The target is an HTH hxlR-type domain-containing protein from Pseudomonadota.

Target sequence: MLLILLENCPRRRIHKILDHKWNSMILYLLSQNPLRTGELQRCMPGISKKMLIQSLKELESYGLINRKVYEVIPPHVSYSLTDIGKKVVEPLFMLYEWADQNEEILDTIEKNMQKTK

Starting binder: GRAARERRLDRRLAELEEEEEEVVDEFYDLIEEAKAIKTAADGGPLSEEGQRRLAAVAERMKKLMARYFRIVAEEEEVIEQLLQ

The two are predicted to dock like this:
């Protein structure tokens, strides 16, 4: 019996949300602390400010993060997870813990990726 | 063309980021000025001159706050154009 992943099934739906290059990492970082834009950029070397703002706008539109303007001195803008965002990030903890415990597997995969060059 | 447009927008974004840093630095300067005014009062009530100076710092901070949020809004507009 074939497993059929219909477009509207939960597996396809969550895949659409988390399949963007930076989105799951942003959610994971925000699960640790609320962060300012510059802090997020420094946590993810290689992300441009354009890509970061695009991802933040997208995640905000999904209702996964909040953007809060702090009218203090000096002022700043900070991002944090919504209640929905906190729930969505929970399975990412398991994935990232697995990755930390399986560096040898990751090394092997990366080595194989380089062989196609 | 499209590449030239993107280069212009990237330069504008860098300029806005630099302006943002300058505004934040000026906030810190004004914070230090406000502290100095209060330190000169030595825990007592502010003189009439001290009150005037502190009010001027507060007015400058209000203008800087407005400028900061204009800069942030322009950054967002430039980014939206880059994403087109």
């Amino acid at each position: 019996m074939l497993l059929i992943l219909l477009e509207n099934c939960p597996r396809r739906r969550i895949h659409k949300i988390l399949d963007h290059k930076w989105n799951s990492m942003i959610l994971y970082l925000l699960s640790q602390n609320p962060l300012r834009t510059g802090e997020l950029q420094r946590c993810m070397p290689g992300i441009s400010k354009k890509m970061l703002i695009q991802s933040l706008k997208e995640l905000e539109s999904y209702g996964l993060i909040n953007r809060k303007v702090y009218e203090v001195i000096p002022p700043h803008v900070s991002y944090s997870l919504t209640d929905i965002g906190k729930k969505v990030v929970e399975p990412l903890f398991m994935l990232y813990e697995w990755a930390d415990q399986n560096e040898e597997i990751l090394d092997t995969i990366e080595k194989n990726m380089q062989k196609t060059k | 063309g499209r590449a030239a447009r993107e280069r212009r927008l990237d330069r504008r974004l860098a300029e806005l980021e630099e302006e943002e840093e300058e505004v934040v630095d000026e906030f810190y300067d004004l914070i230090e000025e406000a502290k100095a005014i209060k330190t000169a009062a030595d825990g007592g009530p502010l003189s009439e001159e001290g009150q005037r100076r502190l009010a001027a710092v507060a007015e400058r901070m209000k203008k800087l706050m407005a400028r900061y949020f204009r800069i942030v809004a322009e950054e967002e507009e430039v980014i939206e154009q880059l994403l087109q």

Every structure and outcome here is a computed prediction, with no experiment to confirm it.

## Variant 1: V24M and M61E

Would you expect V24M with M61E to help this binder engage the target? Yes, the pair is predicted to help, and this variant becomes the incumbent, the design to beat.

The starting binder cannot be placed reliably on the target. Now M24, in the binder's first helix, rests on target P74, while E61, in its second, lies against target I73. Both reach the same nonpolar loop, but neither replacement can be credited alone.

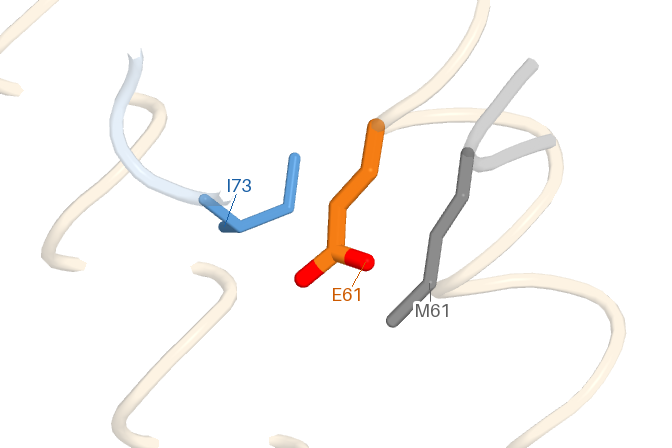
M61E beside target I73, with the old side chain in gray, the new one in orange and the target in blue. Only one of the repeated predictions is pictured each time, with dashes for its possible hydrogen bonds; the text goes by what most predictions agree on, which may be fewer bonds.

## Variant 2: Y68H and E75D

Do Y68H and E75D together help, hurt or do nothing? They hurt in the prediction, so the incumbent stays.

In the second helix, Y68 lies against target P75, and E75 forms a salt bridge with target K49. With a smaller, more polar ring and a shorter acid, the binder has no dependable placement. Either change could be responsible.

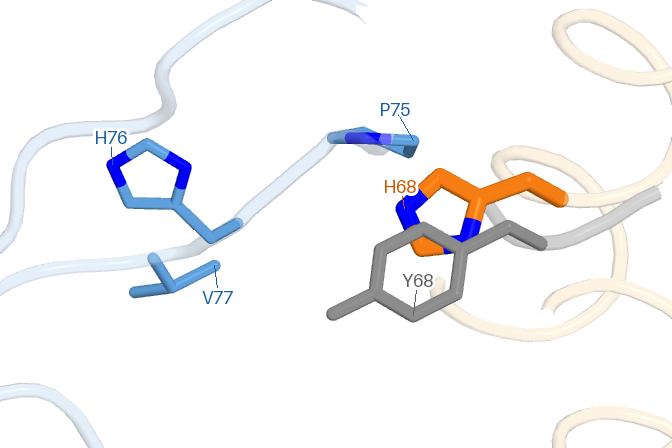
Y68H with target P75, H76 and V77.

## Variant 3: I31E

Would I31E make a stronger or a weaker candidate for binding? Weaker, the prediction suggests, and it is dropped.

I31, in the first helix, nestles against target I73 and P74. With glutamate there, the binding mode becomes uncertain, probably because this greasy patch offers nothing to offset a charge.

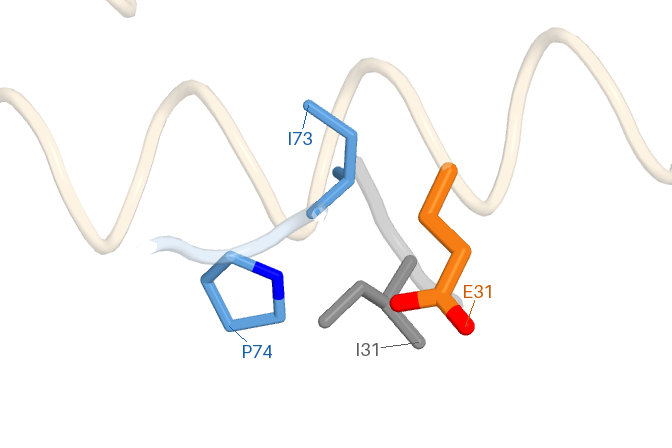
I31E with target I73 and P74.

## Variant 4: M24W

Would the M24W variant bind more weakly than the incumbent, or more strongly? It is expected to bind more weakly and is set aside.

Tryptophan touches target P74 just as methionine does, but binder I31 loses its contact with that proline. The bulky ring may keep the loop from settling against the helix.

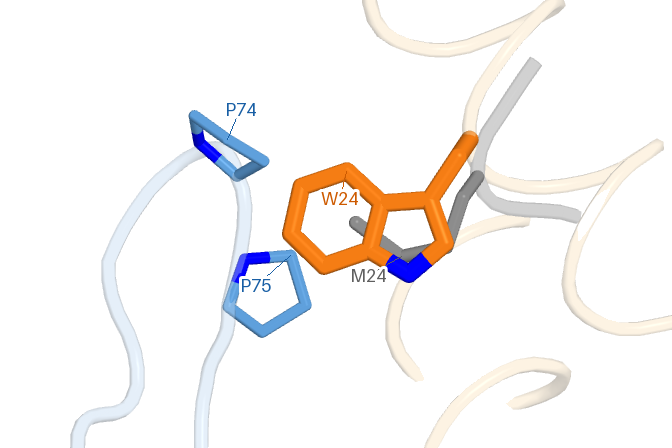
M24W with target P74 and P75.

## Variant 5: Y68L and L82M

Is Y68L with L82M a gain, a loss or a wash? A large predicted loss, leaving the incumbent in place.

Y68 gives up the ring that meets target P75, and L82, near the second helix's end, is altered where it meets target K50. Both new residues are hydrophobic, yet no reliable complex emerges. Shape may matter at either site.

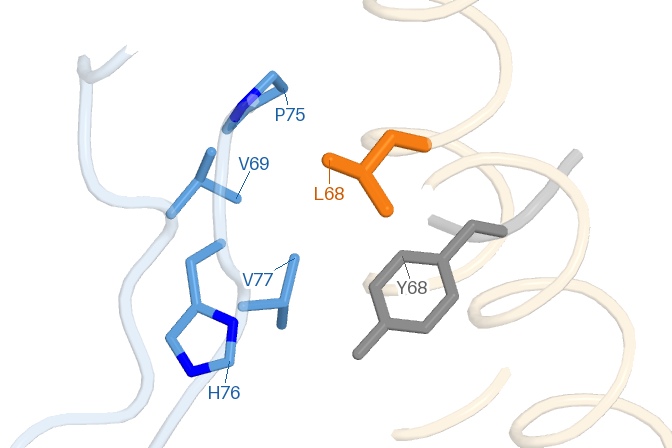
Y68L with target V69, P75, H76 and V77.

## Variant 6: F27I

What's the binding verdict on F27I? Favorable: binding is predicted to strengthen, and this becomes the incumbent.

F27, in the first helix, spans target I73, P74 and P75, whereas isoleucine touches only the prolines. Binder M24 moves from P74 to P75, and binder I79 picks up target Q54. The smaller side chain may let both helices seat better.

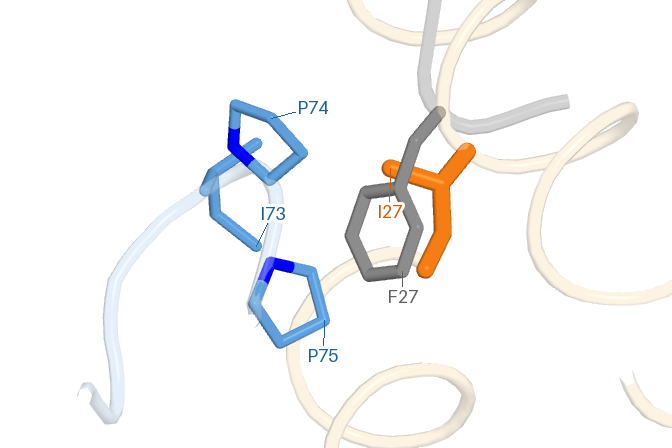
F27I with target I73, P74 and P75.

## Variant 7: Y68F and E80A

Should Y68F with E80A help the binder engage? No, the pair is expected to hinder it and is not kept.

Phenylalanine preserves the contact with target P75 but lacks tyrosine's hydroxyl. In the same helix, E80 only grazes target K57, and alanine makes no lasting contact. The cost could come from losing the hydroxyl, the charge or both.

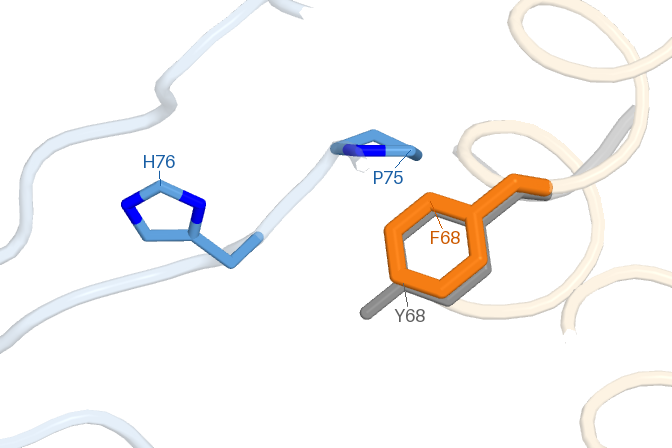
Y68F with target P75 and H76.

## Variant 8: E20Q and E76K

How would you rate E20Q with E76K: helpful, harmful or neutral? Very harmful, by prediction, so the incumbent stands.

Salt bridges from first-helix E20 to target K49 and from second-helix E76 to target R67 disappear. Q20 finds no steady partner, and K76 merely brushes R67.

The binder also shifts. Its D10 trades target K50 for K57 and its E21 pairs with K49, while its L13 leaves target K50 and its M65 leaves target E71. The new pairings apparently cannot compensate.

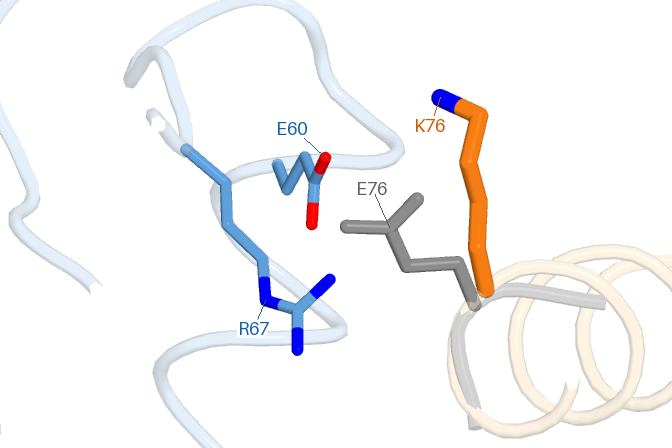
E76K with target E60 and R67, the old binder laid onto the new pose.

## Variant 9: D10S and E75D

Do D10S and E75D make a stronger or a weaker candidate? A much weaker one in the model, and both are discarded.

First-helix D10 pairs with target K50, which serine fails to hold, and the shortened D75 scarcely reaches target K49. Binder L13 and I79 also lose target K50 and Q54, respectively. New salt bridges, from binder E17 to K49 and binder E80 to K57, do not rescue the variant.

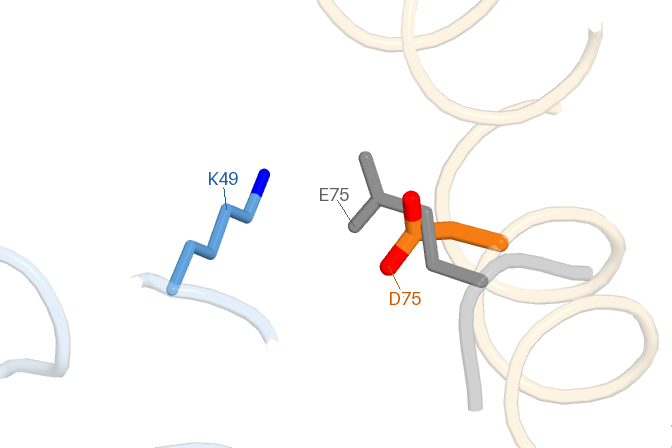
E75D with target K49.

## Variant 10: E76K

Would E76K alone bind more weakly or more strongly than the incumbent? Far more weakly, according to the prediction, so E76 stays.

A positive charge replaces the acid that pairs with target R67, and the binder no longer finds a convincing position. Repulsion is the likely cause, and this replacement could by itself explain the setback in variant 8.

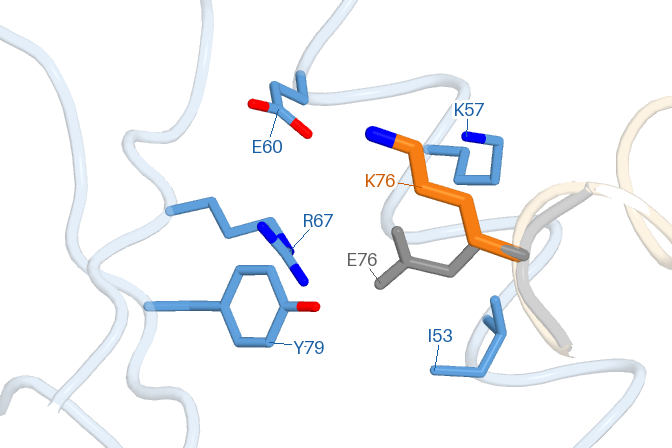
E76K laid onto the earlier design's pose, with target I53, K57, E60, R67 and Y79.

## Variant 11: E75Q

Gain, loss or wash for E75Q? A predicted wash, so the incumbent remains.

The salt bridge to target K49 gives way to glancing contacts with K49 and I53, while binder Y68 gains target H76. That bridge seems dispensable, perhaps because binder E20 also serves K49.

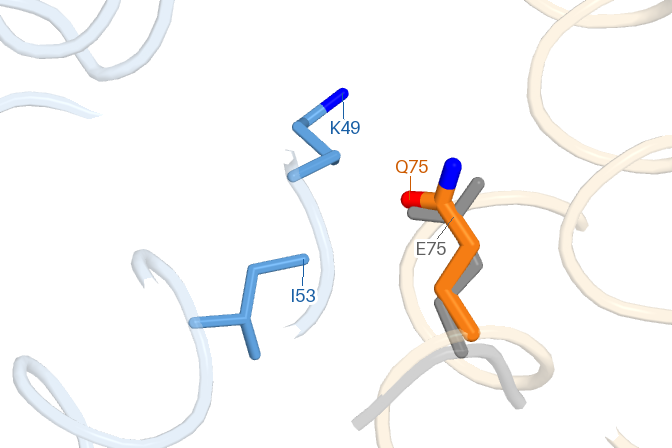
E75Q with target K49 and I53.

## Variant 12: E75R

What does E75R do to binding? It is predicted to weaken it, and the replacement is rejected.

Arginine puts a positive charge close to target K49, where glutamate offers a negative one. Since neutral glutamine is tolerated, the penalty probably comes from repulsion or bulk more than from the missing bridge.

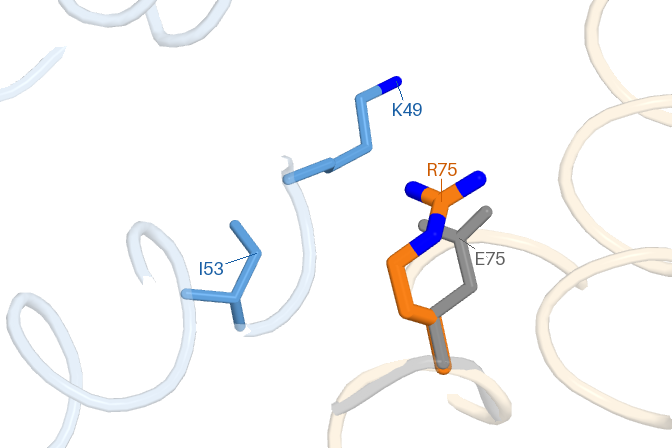
E75R with target K49 and I53.

## Variant 13: E61Q and E80D

Would you expect E61Q with E80D to help engagement? No, it is computed to be about the same, and neither is adopted.

Q61 lies against target I73 as E61 does, suggesting that this contact needs no charge. D80 turns a faint touch with target K57 into a salt bridge, and binder Y68 gains target H76. Added contacts need not bring an advantage.

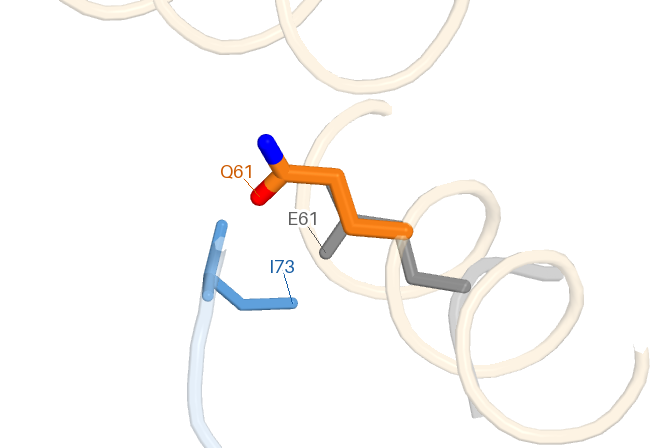
E61Q with target I73.

## Variant 14: I27W

Does I27W help, hurt or leave things alone? It hurts badly in the prediction, so I27 is retained.

Isoleucine fits against target P74 and P75, but with tryptophan no trustworthy arrangement appears. Isoleucine also outperforms phenylalanine here, so space beside the loop is probably tight.

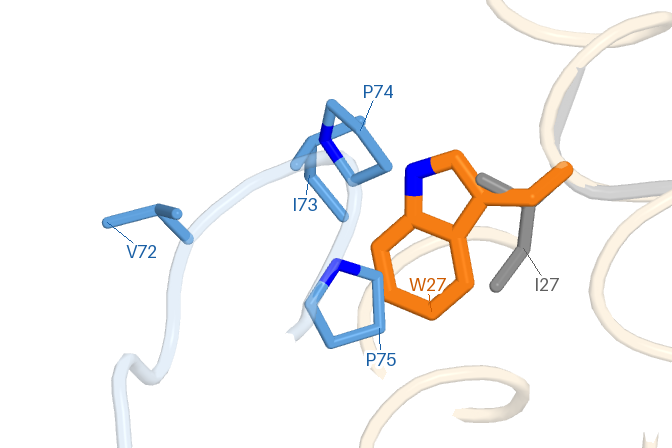
I27W laid onto the earlier design's pose, with target V72, I73, P74 and P75.

## Variant 15: I79V

Is the I79V variant a stronger or a weaker candidate? Much stronger, the model suggests, and it takes over as incumbent.

Both side chains sit in the second helix against target I53 and Q54, so the contacts do not explain the gain. Valine is one carbon smaller and may let the binder approach the target's helix more closely.

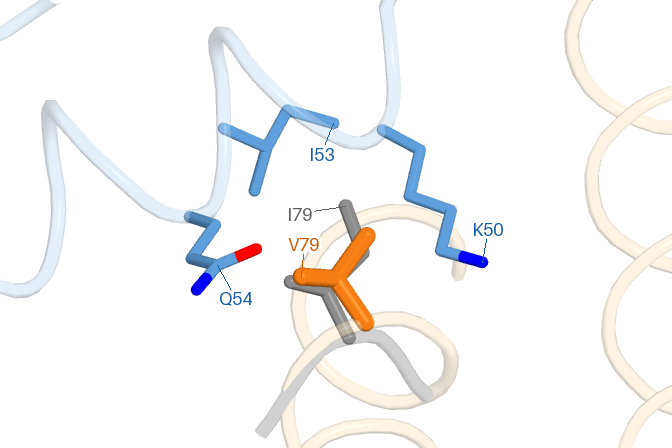
I79V with target K50, I53 and Q54.

## Variant 16: F69M and E76K

Would F69M with E76K bind more weakly or more strongly? Much more weakly, as modelled, and the incumbent holds.

F69, in the second helix, covers target V69, E71 and P75, while methionine misses P75. K76 faces the like charges of target K57 and R67. Binder V79 gains K57, but binder E75, L82 and L83 lose target K49, K50 and Q54, respectively. Because E76K is so damaging alone, F69M cannot be judged.

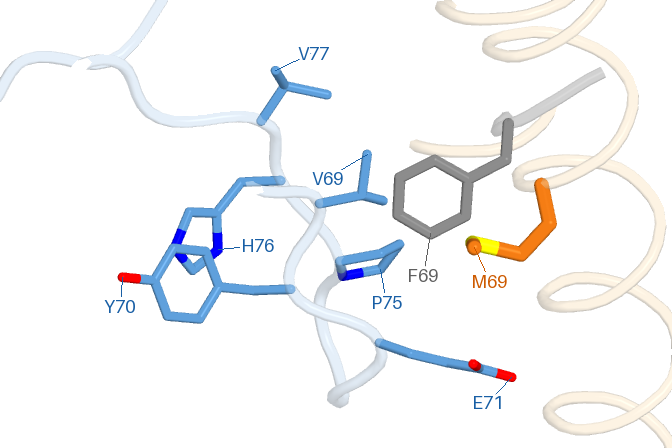
F69M with target V69, Y70, E71, P75, H76 and V77.

## Variant 17: Y68L

Is Y68L by itself a gain, a loss or a wash? A large predicted loss, so Y68 stays.

Tyrosine rests on target P75 and H76, and leucine leaves the binder without a settled position. Among the substitutes, only phenylalanine preserves one, which suggests a need for a broad aromatic face, although histidine and phenylalanine appear only in paired replacements.

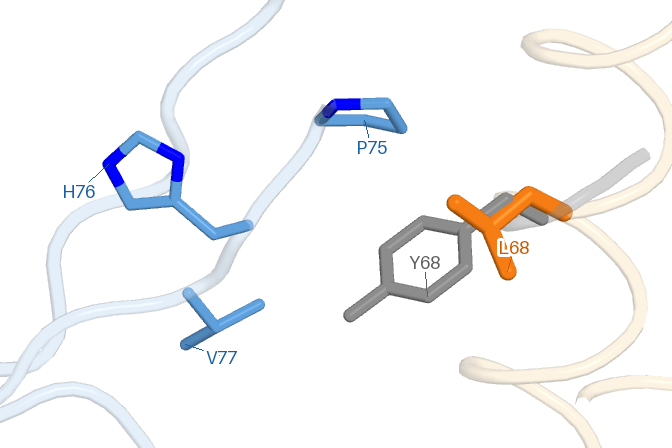
Y68L laid onto the earlier design's pose, with target P75, H76 and V77.

## What the target wants

The best design is variant 15, carrying V24M, F27I, M61E and I79V. It is predicted to be far better than the start, with a confidently modelled interface.

Final binder: GRAARERRLDRRLAELEEEEEEVMDEIYDLIEEAKAIKTAADGGPLSEEGQRRLAAVAEREKKLMARYFRIVAEEEEVVEQLLQ

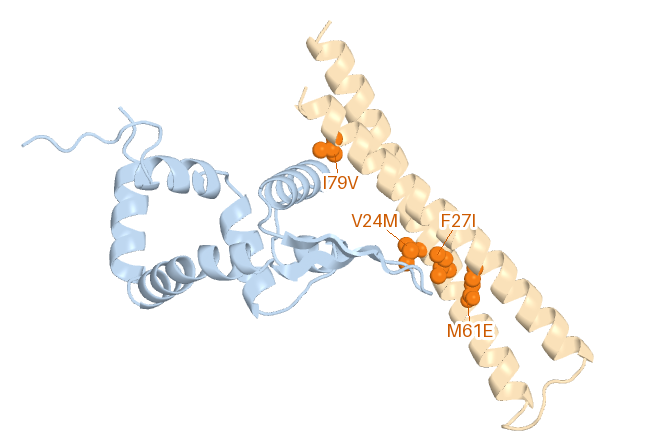
The whole final complex, with the target in pale blue, the binder in pale orange and side chains that differ from the start as orange spheres.

The predictions favor a close-fitting, largely nonpolar surface around the target's I73, P74 and P75, supplied by binder M24, I27, Y28, I31, E61, M65, Y68 and F69. They favor moderately sized hydrophobic residues at 24, 27 and 31, and tyrosine at 68. Against target I53 and Q54, valine is preferred to isoleucine at binder position 79, with binder L82 and L83 packing nearby.

The target's positive residues are met by acids: binder D10 pairs with K50, E20 and E75 with K49, and E76 with R67. Position 75 also accepts glutamine, while D10 and E20 are never varied alone. The predictions argue against tryptophan at binder positions 24 and 27, glutamate at 31, leucine at 68, and a positive charge at 75 or, especially, 76.